The starting design was an antibody Fv modelled against a largely helical surface of an HxlR-family transcriptional regulator from Rhodobacterales, with loops from both chains touching the target.

Target sequence (possibly a single domain): MTTEHRSPCPISSFLDLWGDRWTLIIIRDMLVGKRRFSDLEAGNEHVPPSILADRMKKLIALGVAERVQYQDKPPRYEYHLTAKGTALRPVLIAMGDWSEEHLPDRWHTPDWFRAGRHAPGRD

Starting design: VH: QVQLQQWGAGLLKPSETLSLTCAVYGGSGDWVIDSWIRQPPGKGLEWIGEIVFPEVTNYNPSLKSRVTMSVDTSKNQFSLKVSSVTAADTAVYFCARVELYGDSTEVWGKGTTVTVSS VL: QSVLTQPPSASGTPGQRVSISCSGSSSNIGADYVWWYQQLPGTAPKLLIFDKDKRPSGVPDRFSGSKSGTSASLAISGLRSEDEADYYCAAIDVSLRATVFGTGTKVTVL

The predicted pose of the binder on its target:
Amino acid sequence: MTTEHRSPCPISSFLDLWGDRWTLIIIRDMLVGKRRFSDLEAGNEHVPPSILADRMKKLIALGVAERVQYQDKPPRYEYHLTAKGTALRPVLIAMGDWSEEHLPDRWHTPDWFRAGRHAPGRD
Amino acid sequence: QVQLQQWGAGLLKPSETLSLTCAVYGGSGDWVIDSWIRQPPGKGLEWIGEIVFPEVTNYNPSLKSRVTMSVDTSKNQFSLKVSSVTAADTAVYFCARVELYGDSTEVWGKGTTVTVSS
Amino acid sequence: QSVLTQPPSASGTPGQRVSISCSGSSSNIGADYVWWYQQLPGTAPKLLIFDKDKRPSGVPDRFSGSKSGTSASLAISGLRSEDEADYYCAAIDVSLRATVFGTGTKVTVL
């Protein structure tokens, strides 16, 4: 998939890649430590599986994620963020900080997430 | 060039189980979504379900209790079963494959006419 | 059964522009995935538009798609007799977690 940018503005270019309602949610869950398709599908926002597959393929094509086979028969996969993908963590923290300040009754961003770690129990 | 061929029983009695198979020729077989869609005579399209390979299967909620889809990766085939059929299940049944590479491609089978006798 | 509403018919003469609307909701068209299919008589549907406004290879550029809010539109410019067919929109409904099809529009070339 080829994304053509509307302008060289970095905010506009960022939104050309990430401006839908699902992609940053998927990246958030991968930053939390979710690596398997079923874990990502079962997230709080209940991303439909065909959307998840489409977005994961796009993330891999952009070098933001990679697919790693961990079982041969039947083939089973995990999905890992690359360094390019993990670089989005500060952006998601900034989005969360704005939401916590300006929207009612939002969850607090956990300290482990701010520290660059996965959720407890996810390595 | 992806091509689909589909087959299965075309005439059923009420309460029987519909069983259809779709064979996929060509393509990668990786990053694919395999679907079944039906169309009653003179009516519109109704999505039955999909297999998001290799991870999950997802069904139309109105049909979920009666539908099972499966895949045979060694034969590059996927199948549909609809249990407890009635006249309302009379339709043309299509299989379809989406390949999620670069520019997505989507191919449909030619359809199988299924008639449930009254 | 269908949550996407289309006009039942549309018509034009050769060379005219015909537009087909597709009305949905925030749970489907508002979620950014809309497809359009052409179904010629007696055949399987064929994908015309994916991702709201993109054409697969081999689809002429006189077919165009757009969406705004919870509605989508297919336009056929330079209408030709071979465009006489049924047209369906489709979207993923995130509440149903299912693909939903529009009610269908028969396009007649006069």

Residues are numbered sequentially along each chain, not by an antibody scheme. The heavy chain covered a patch that included target Phe37, Pro49, Ala53 and Arg67, while the light chain lay against target Trp22, Pro48, Ile51 and their neighbours. All structures and binding effects were computed rather than measured.

Heavy-chain S104I replaced a CDR-H3 serine that only grazed target Lys57. With this mutation, affinity was predicted to stay about the same, and the starting design remained the running best. Isoleucine also just brushed Lys57, suggesting that its extra bulk found little to pack against.

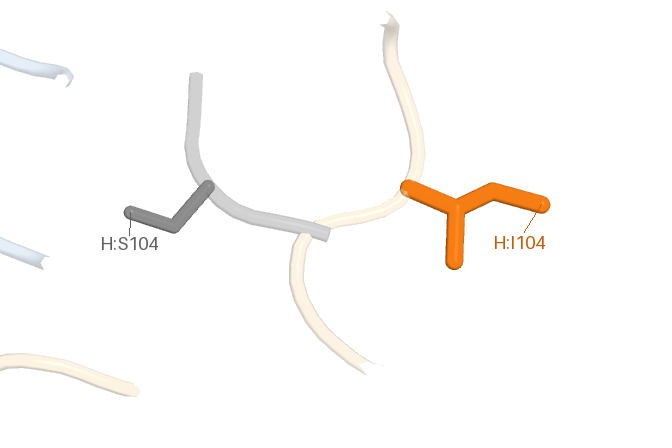
Heavy-chain S104I, with the old binder overlaid on the new pose and no target residue near enough to draw; close-ups show old side chains in gray, new ones in orange and target residues in blue. Throughout, dashed lines are the polar contacts of just the one model drawn; the description keeps to bonds found in a majority of the models.

Light-chain K54L changed a CDR-L2 lysine in marginal contact with target Met1. The model marked the variant as probably a worse binder, and it was dropped. It could not be placed reliably on the target, and so faint an original contact did not explain the loss.

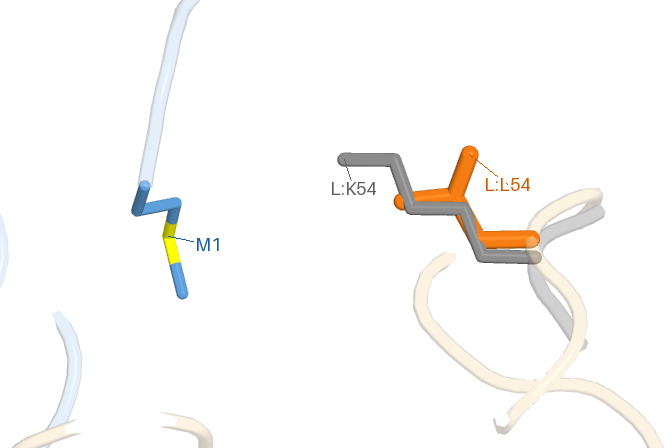
Light-chain K54L beside target Met1.

Heavy-chain W31M exchanged a CDR-H1 tryptophan that rested on target Ala53, Met56, Lys57, Ile60, Arg67 and Tyr79. According to the model, this likely enhanced binding, and the variant became the running best. Methionine retained contact with Lys57 and Ile60, while heavy-chain Asp30, Ile33 and Phe53 gained packing against target Tyr77, Ala53 and Met56, respectively. A slimmer, flexible hydrophobic side chain may have let its neighbours settle closer.

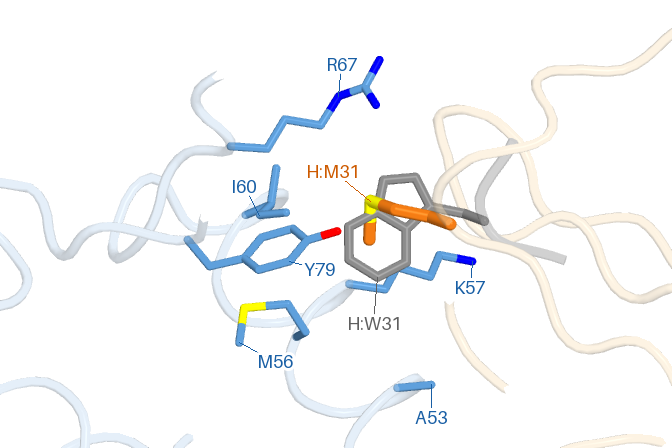
Heavy-chain W31M among target Ala53, Met56, Lys57, Ile60, Arg67 and Tyr79.

Light-chain R97N altered a CDR-L3 arginine that formed a salt bridge with target Glu41 and hydrogen bonds to the backbone of target His46 and Val47. Predicted affinity fell sharply relative to the running best. Asparagine merely skimmed target Pro48 and Pro49, and light-chain hydrogen bonds to target Trp22 and Asp54 also disappeared. The short, neutral amide presumably could replace neither the reach nor the charge of arginine.

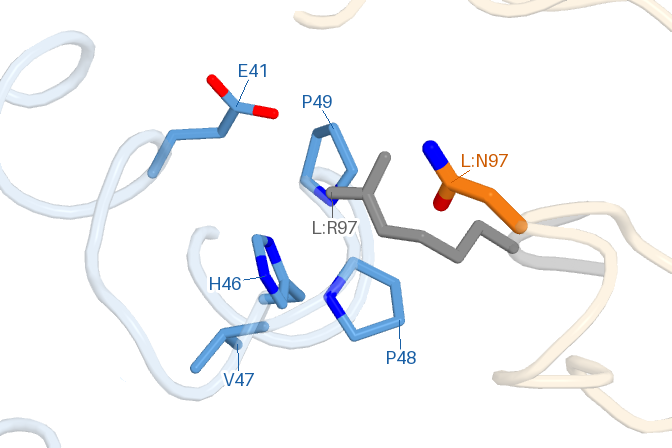
Light-chain R97N with target Glu41, His46, Val47, Pro48 and Pro49.

Heavy-chain F53K replaced a CDR-H2 phenylalanine nestled against target Phe37, Ala53, Met56 and Tyr79. The prediction was of a much worse binder. No dependable pose emerged, but trading an aromatic ring for a charged side chain probably suited this nonpolar patch poorly.

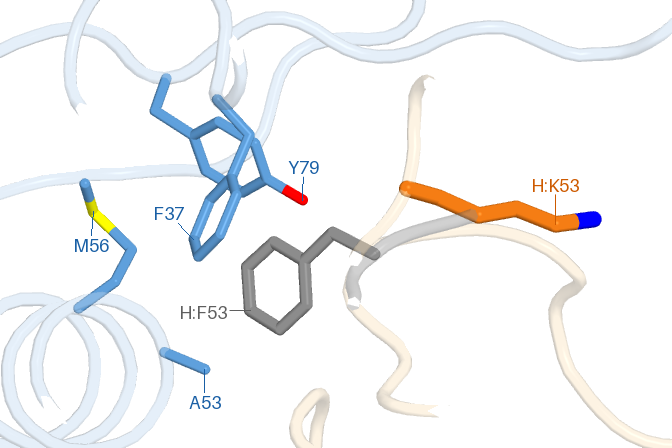
Heavy-chain F53K with target Phe37, Ala53, Met56 and Tyr79.

Light-chain D32G changed a CDR-L1 aspartate that hydrogen-bonded to target Trp22, touched Ile51 and paired with Arg55. The calculation indicated greatly diminished binding. The variant's placement was uncertain, although glycine could supply none of those side-chain interactions and may also have loosened the loop.

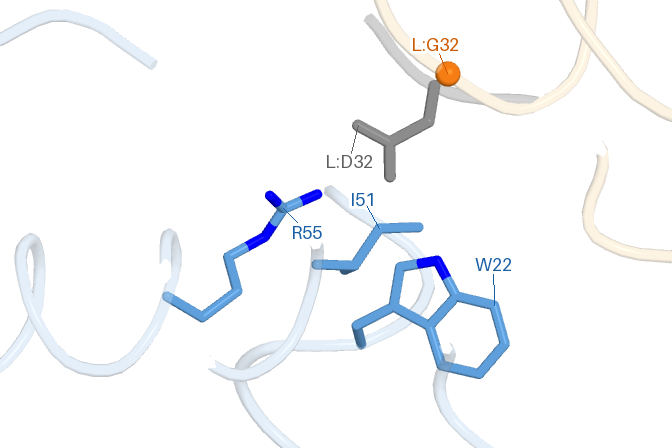
Light-chain D32G, overlaid on the earlier design's pose, with target Trp22, Ile51 and Arg55.

Heavy-chain F53G removed the ring that contacted target Phe37, Ala53, Met56 and Tyr79. With glycine there, affinity was expected to drop steeply. The position made no stable target contact, and gains elsewhere, including a salt bridge from heavy-chain Glu55 to target Arg76, came with other losses. Together with F53K, this suggested that the patch needed hydrophobic filling as well as freedom from buried charge.

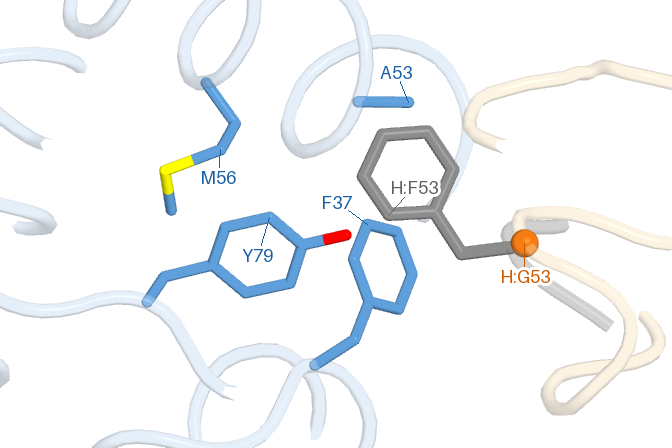
Heavy-chain F53G with target Phe37, Ala53, Met56 and Tyr79.

Light-chain R97V substituted valine for the arginine that engaged target Glu41 and the backbone of His46 and Val47. The model classed it as probably a far worse binder and gave no trustworthy pose. Since neither a polar nor a nonpolar shorter residue served, the long, positively charged hydrogen-bond donor appeared to be what mattered.

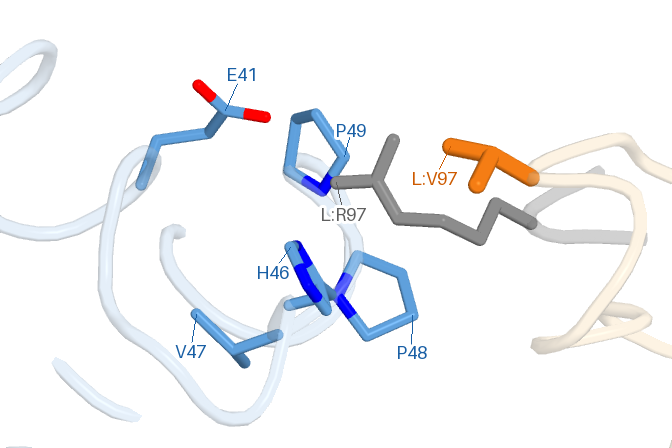
Light-chain R97V with target Glu41, His46, Val47, Pro48 and Pro49.

Heavy-chain S104D changed a serine that, in the running best, hydrogen-bonded to target Lys57. By the model's account, it likely had little effect on binding, and it was not kept. Aspartate packed against Lys57 and formed a salt bridge with it, but the cost of stripping water from both charges may have cancelled the benefit.

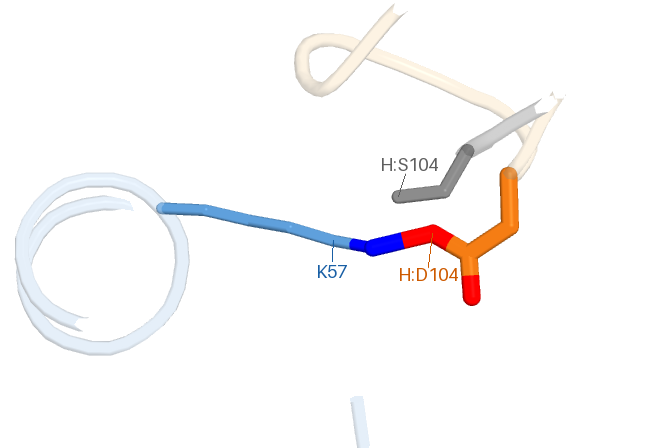
Heavy-chain S104D beside target Lys57.

Heavy-chain D30M replaced a CDR-H1 aspartate that was salt-bridged to target Arg67 and leaned on Tyr77. Computed affinity decreased substantially. The complex could not be modelled with confidence, but loss of the charge pair was a plausible cause.

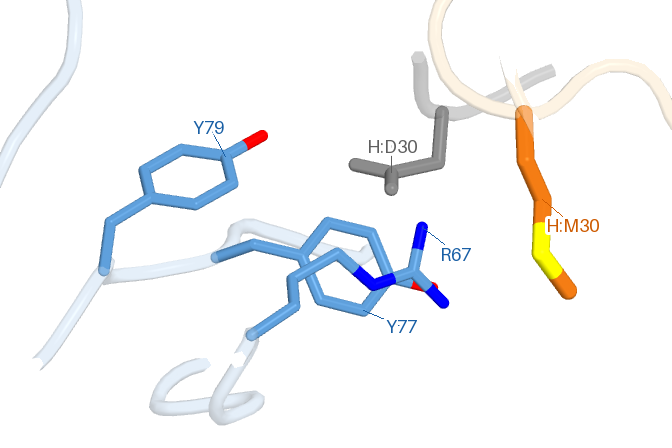
Heavy-chain D30M with target Arg67, Tyr77 and Tyr79.

Heavy-chain S104H again altered the serine hydrogen-bonded to target Lys57. It was predicted to be a roughly neutral change, leaving the running best in place. Histidine preserved the bond, while the light chain gained a salt bridge to target Lys58 and lost hydrogen bonds to target Trp22, Asp54 and Arg55. Similar outcomes for isoleucine, aspartate and histidine implied that this position contributed little.

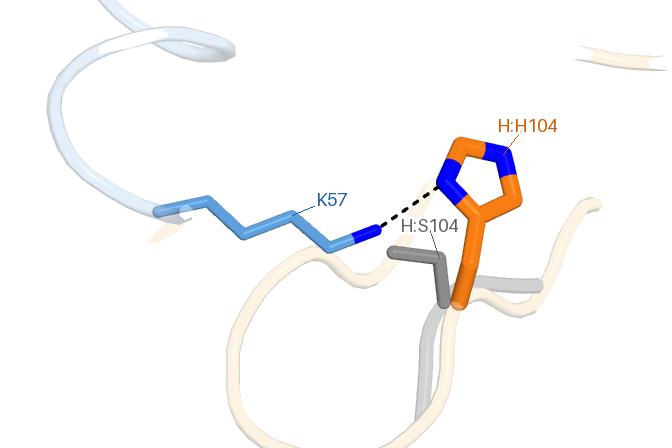
Heavy-chain S104H beside target Lys57.

Heavy-chain V52T replaced a CDR-H2 valine that sat against target Phe37 and Pro49. The model suggested that this severely weakened binding. No reliable pose was obtained, but because threonine closely matches valine in shape, the likely cause was a polar hydroxyl taking the place of a methyl group in a nonpolar contact.

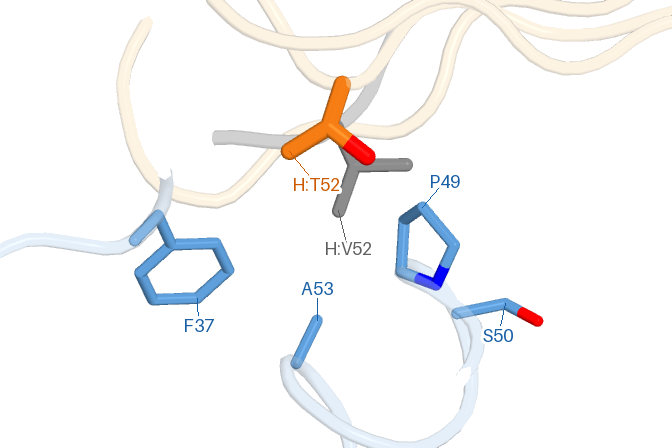
Heavy-chain V52T with target Phe37, Pro49, Ser50 and Ala53.

Light-chain K52N exchanged a CDR-L2 lysine that had no persistent contact with the target. Affinity was predicted to increase, and the mutation joined heavy-chain W31M in the running best. Asparagine made no stable contact either. Adjacent light-chain Asp51 gained a salt bridge to target Lys58 but also approached the like-charged target Asp54. Heavy-chain Met31 gained packing against target Tyr79, and light-chain hydrogen bonds to target Trp22 and Asp54 were lost. Removing a positive charge may have eased the approach to a basic stretch of helix, though these mixed changes did not clearly explain the gain.

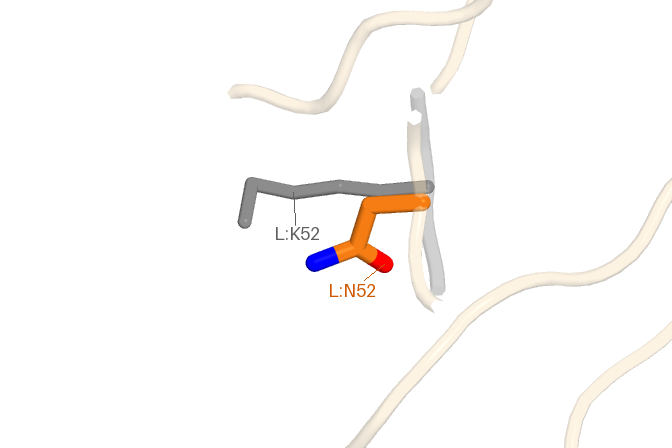
Light-chain K52N, with no target residue near enough to draw.

Heavy-chain Y101E changed a CDR-H3 tyrosine that lay against target Arg67. The model rated it as probably neutral, and it was not carried forward. Glutamate formed a salt bridge with Arg67, a gain perhaps offset by loss of the ring's packing and of heavy-chain Met31's contacts with target Met56 and Tyr79.

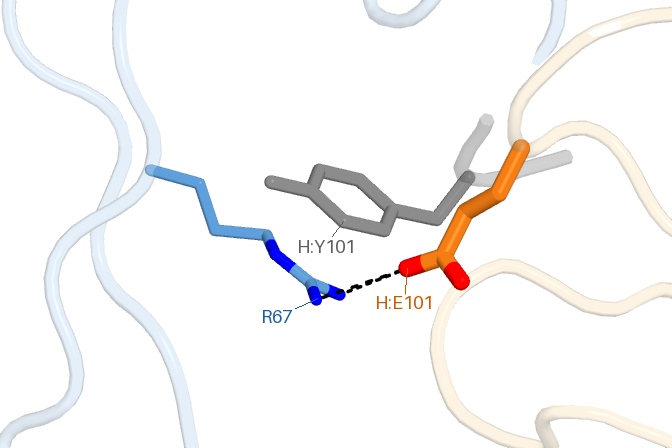
Heavy-chain Y101E beside target Arg67.

Light-chain A31W replaced a CDR-L1 alanine in glancing contact with target Arg21 and Trp22. According to the model, this likely diminished binding. Tryptophan packed against both residues, but light-chain Val94 lost contact with target Pro48, suggesting that the large ring disturbed the neighbouring fit.

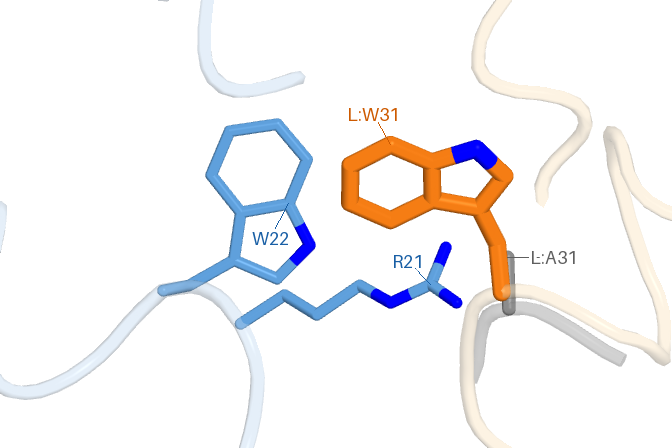
Light-chain A31W with target Arg21 and Trp22.

The best design overall carried heavy-chain W31M and light-chain K52N. Its interface was modelled with confidence, and it was predicted to bind far better than the starting design.

Final design: VH: QVQLQQWGAGLLKPSETLSLTCAVYGGSGDMVIDSWIRQPPGKGLEWIGEIVFPEVTNYNPSLKSRVTMSVDTSKNQFSLKVSSVTAADTAVYFCARVELYGDSTEVWGKGTTVTVSS VL: QSVLTQPPSASGTPGQRVSISCSGSSSNIGADYVWWYQQLPGTAPKLLIFDNDKRPSGVPDRFSGSKSGTSASLAISGLRSEDEADYYCAAIDVSLRATVFGTGTKVTVL

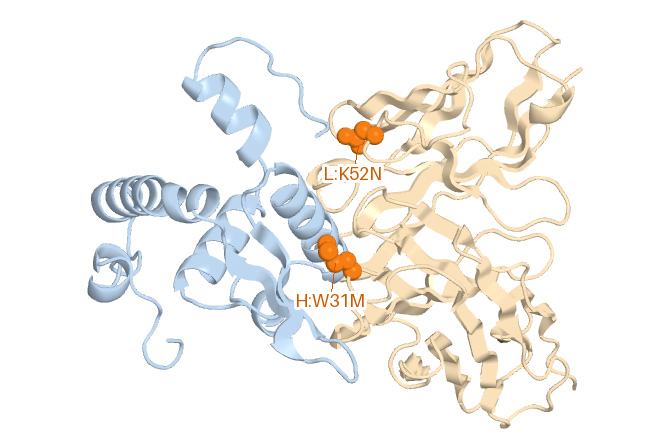
The final complex, with the target in pale blue, the binder in pale orange and the side chains changed by heavy-chain W31M and light-chain K52N as orange spheres.

For this target, the predictions favored a hydrophobic centre flanked by complementary charges. The surface around target Phe37, Pro49 and Met56 called for nonpolar side chains such as heavy-chain Val52 and Phe53, with flexible methionine preferred to tryptophan at heavy-chain position 31. The charge pairs to preserve joined heavy-chain Asp30 to target Arg67, light-chain Asp32 to target Arg55, and light-chain Arg97 to target Glu41. Neutral asparagine was favored over lysine at light-chain position 52, whereas new salt bridges from heavy-chain positions 101 and 104 brought no clear gain. The changes to avoid were making the hydrophobic centre polar or hollow, removing the established charge pairs, and placing tryptophan at light-chain position 31 or leucine at light-chain position 54.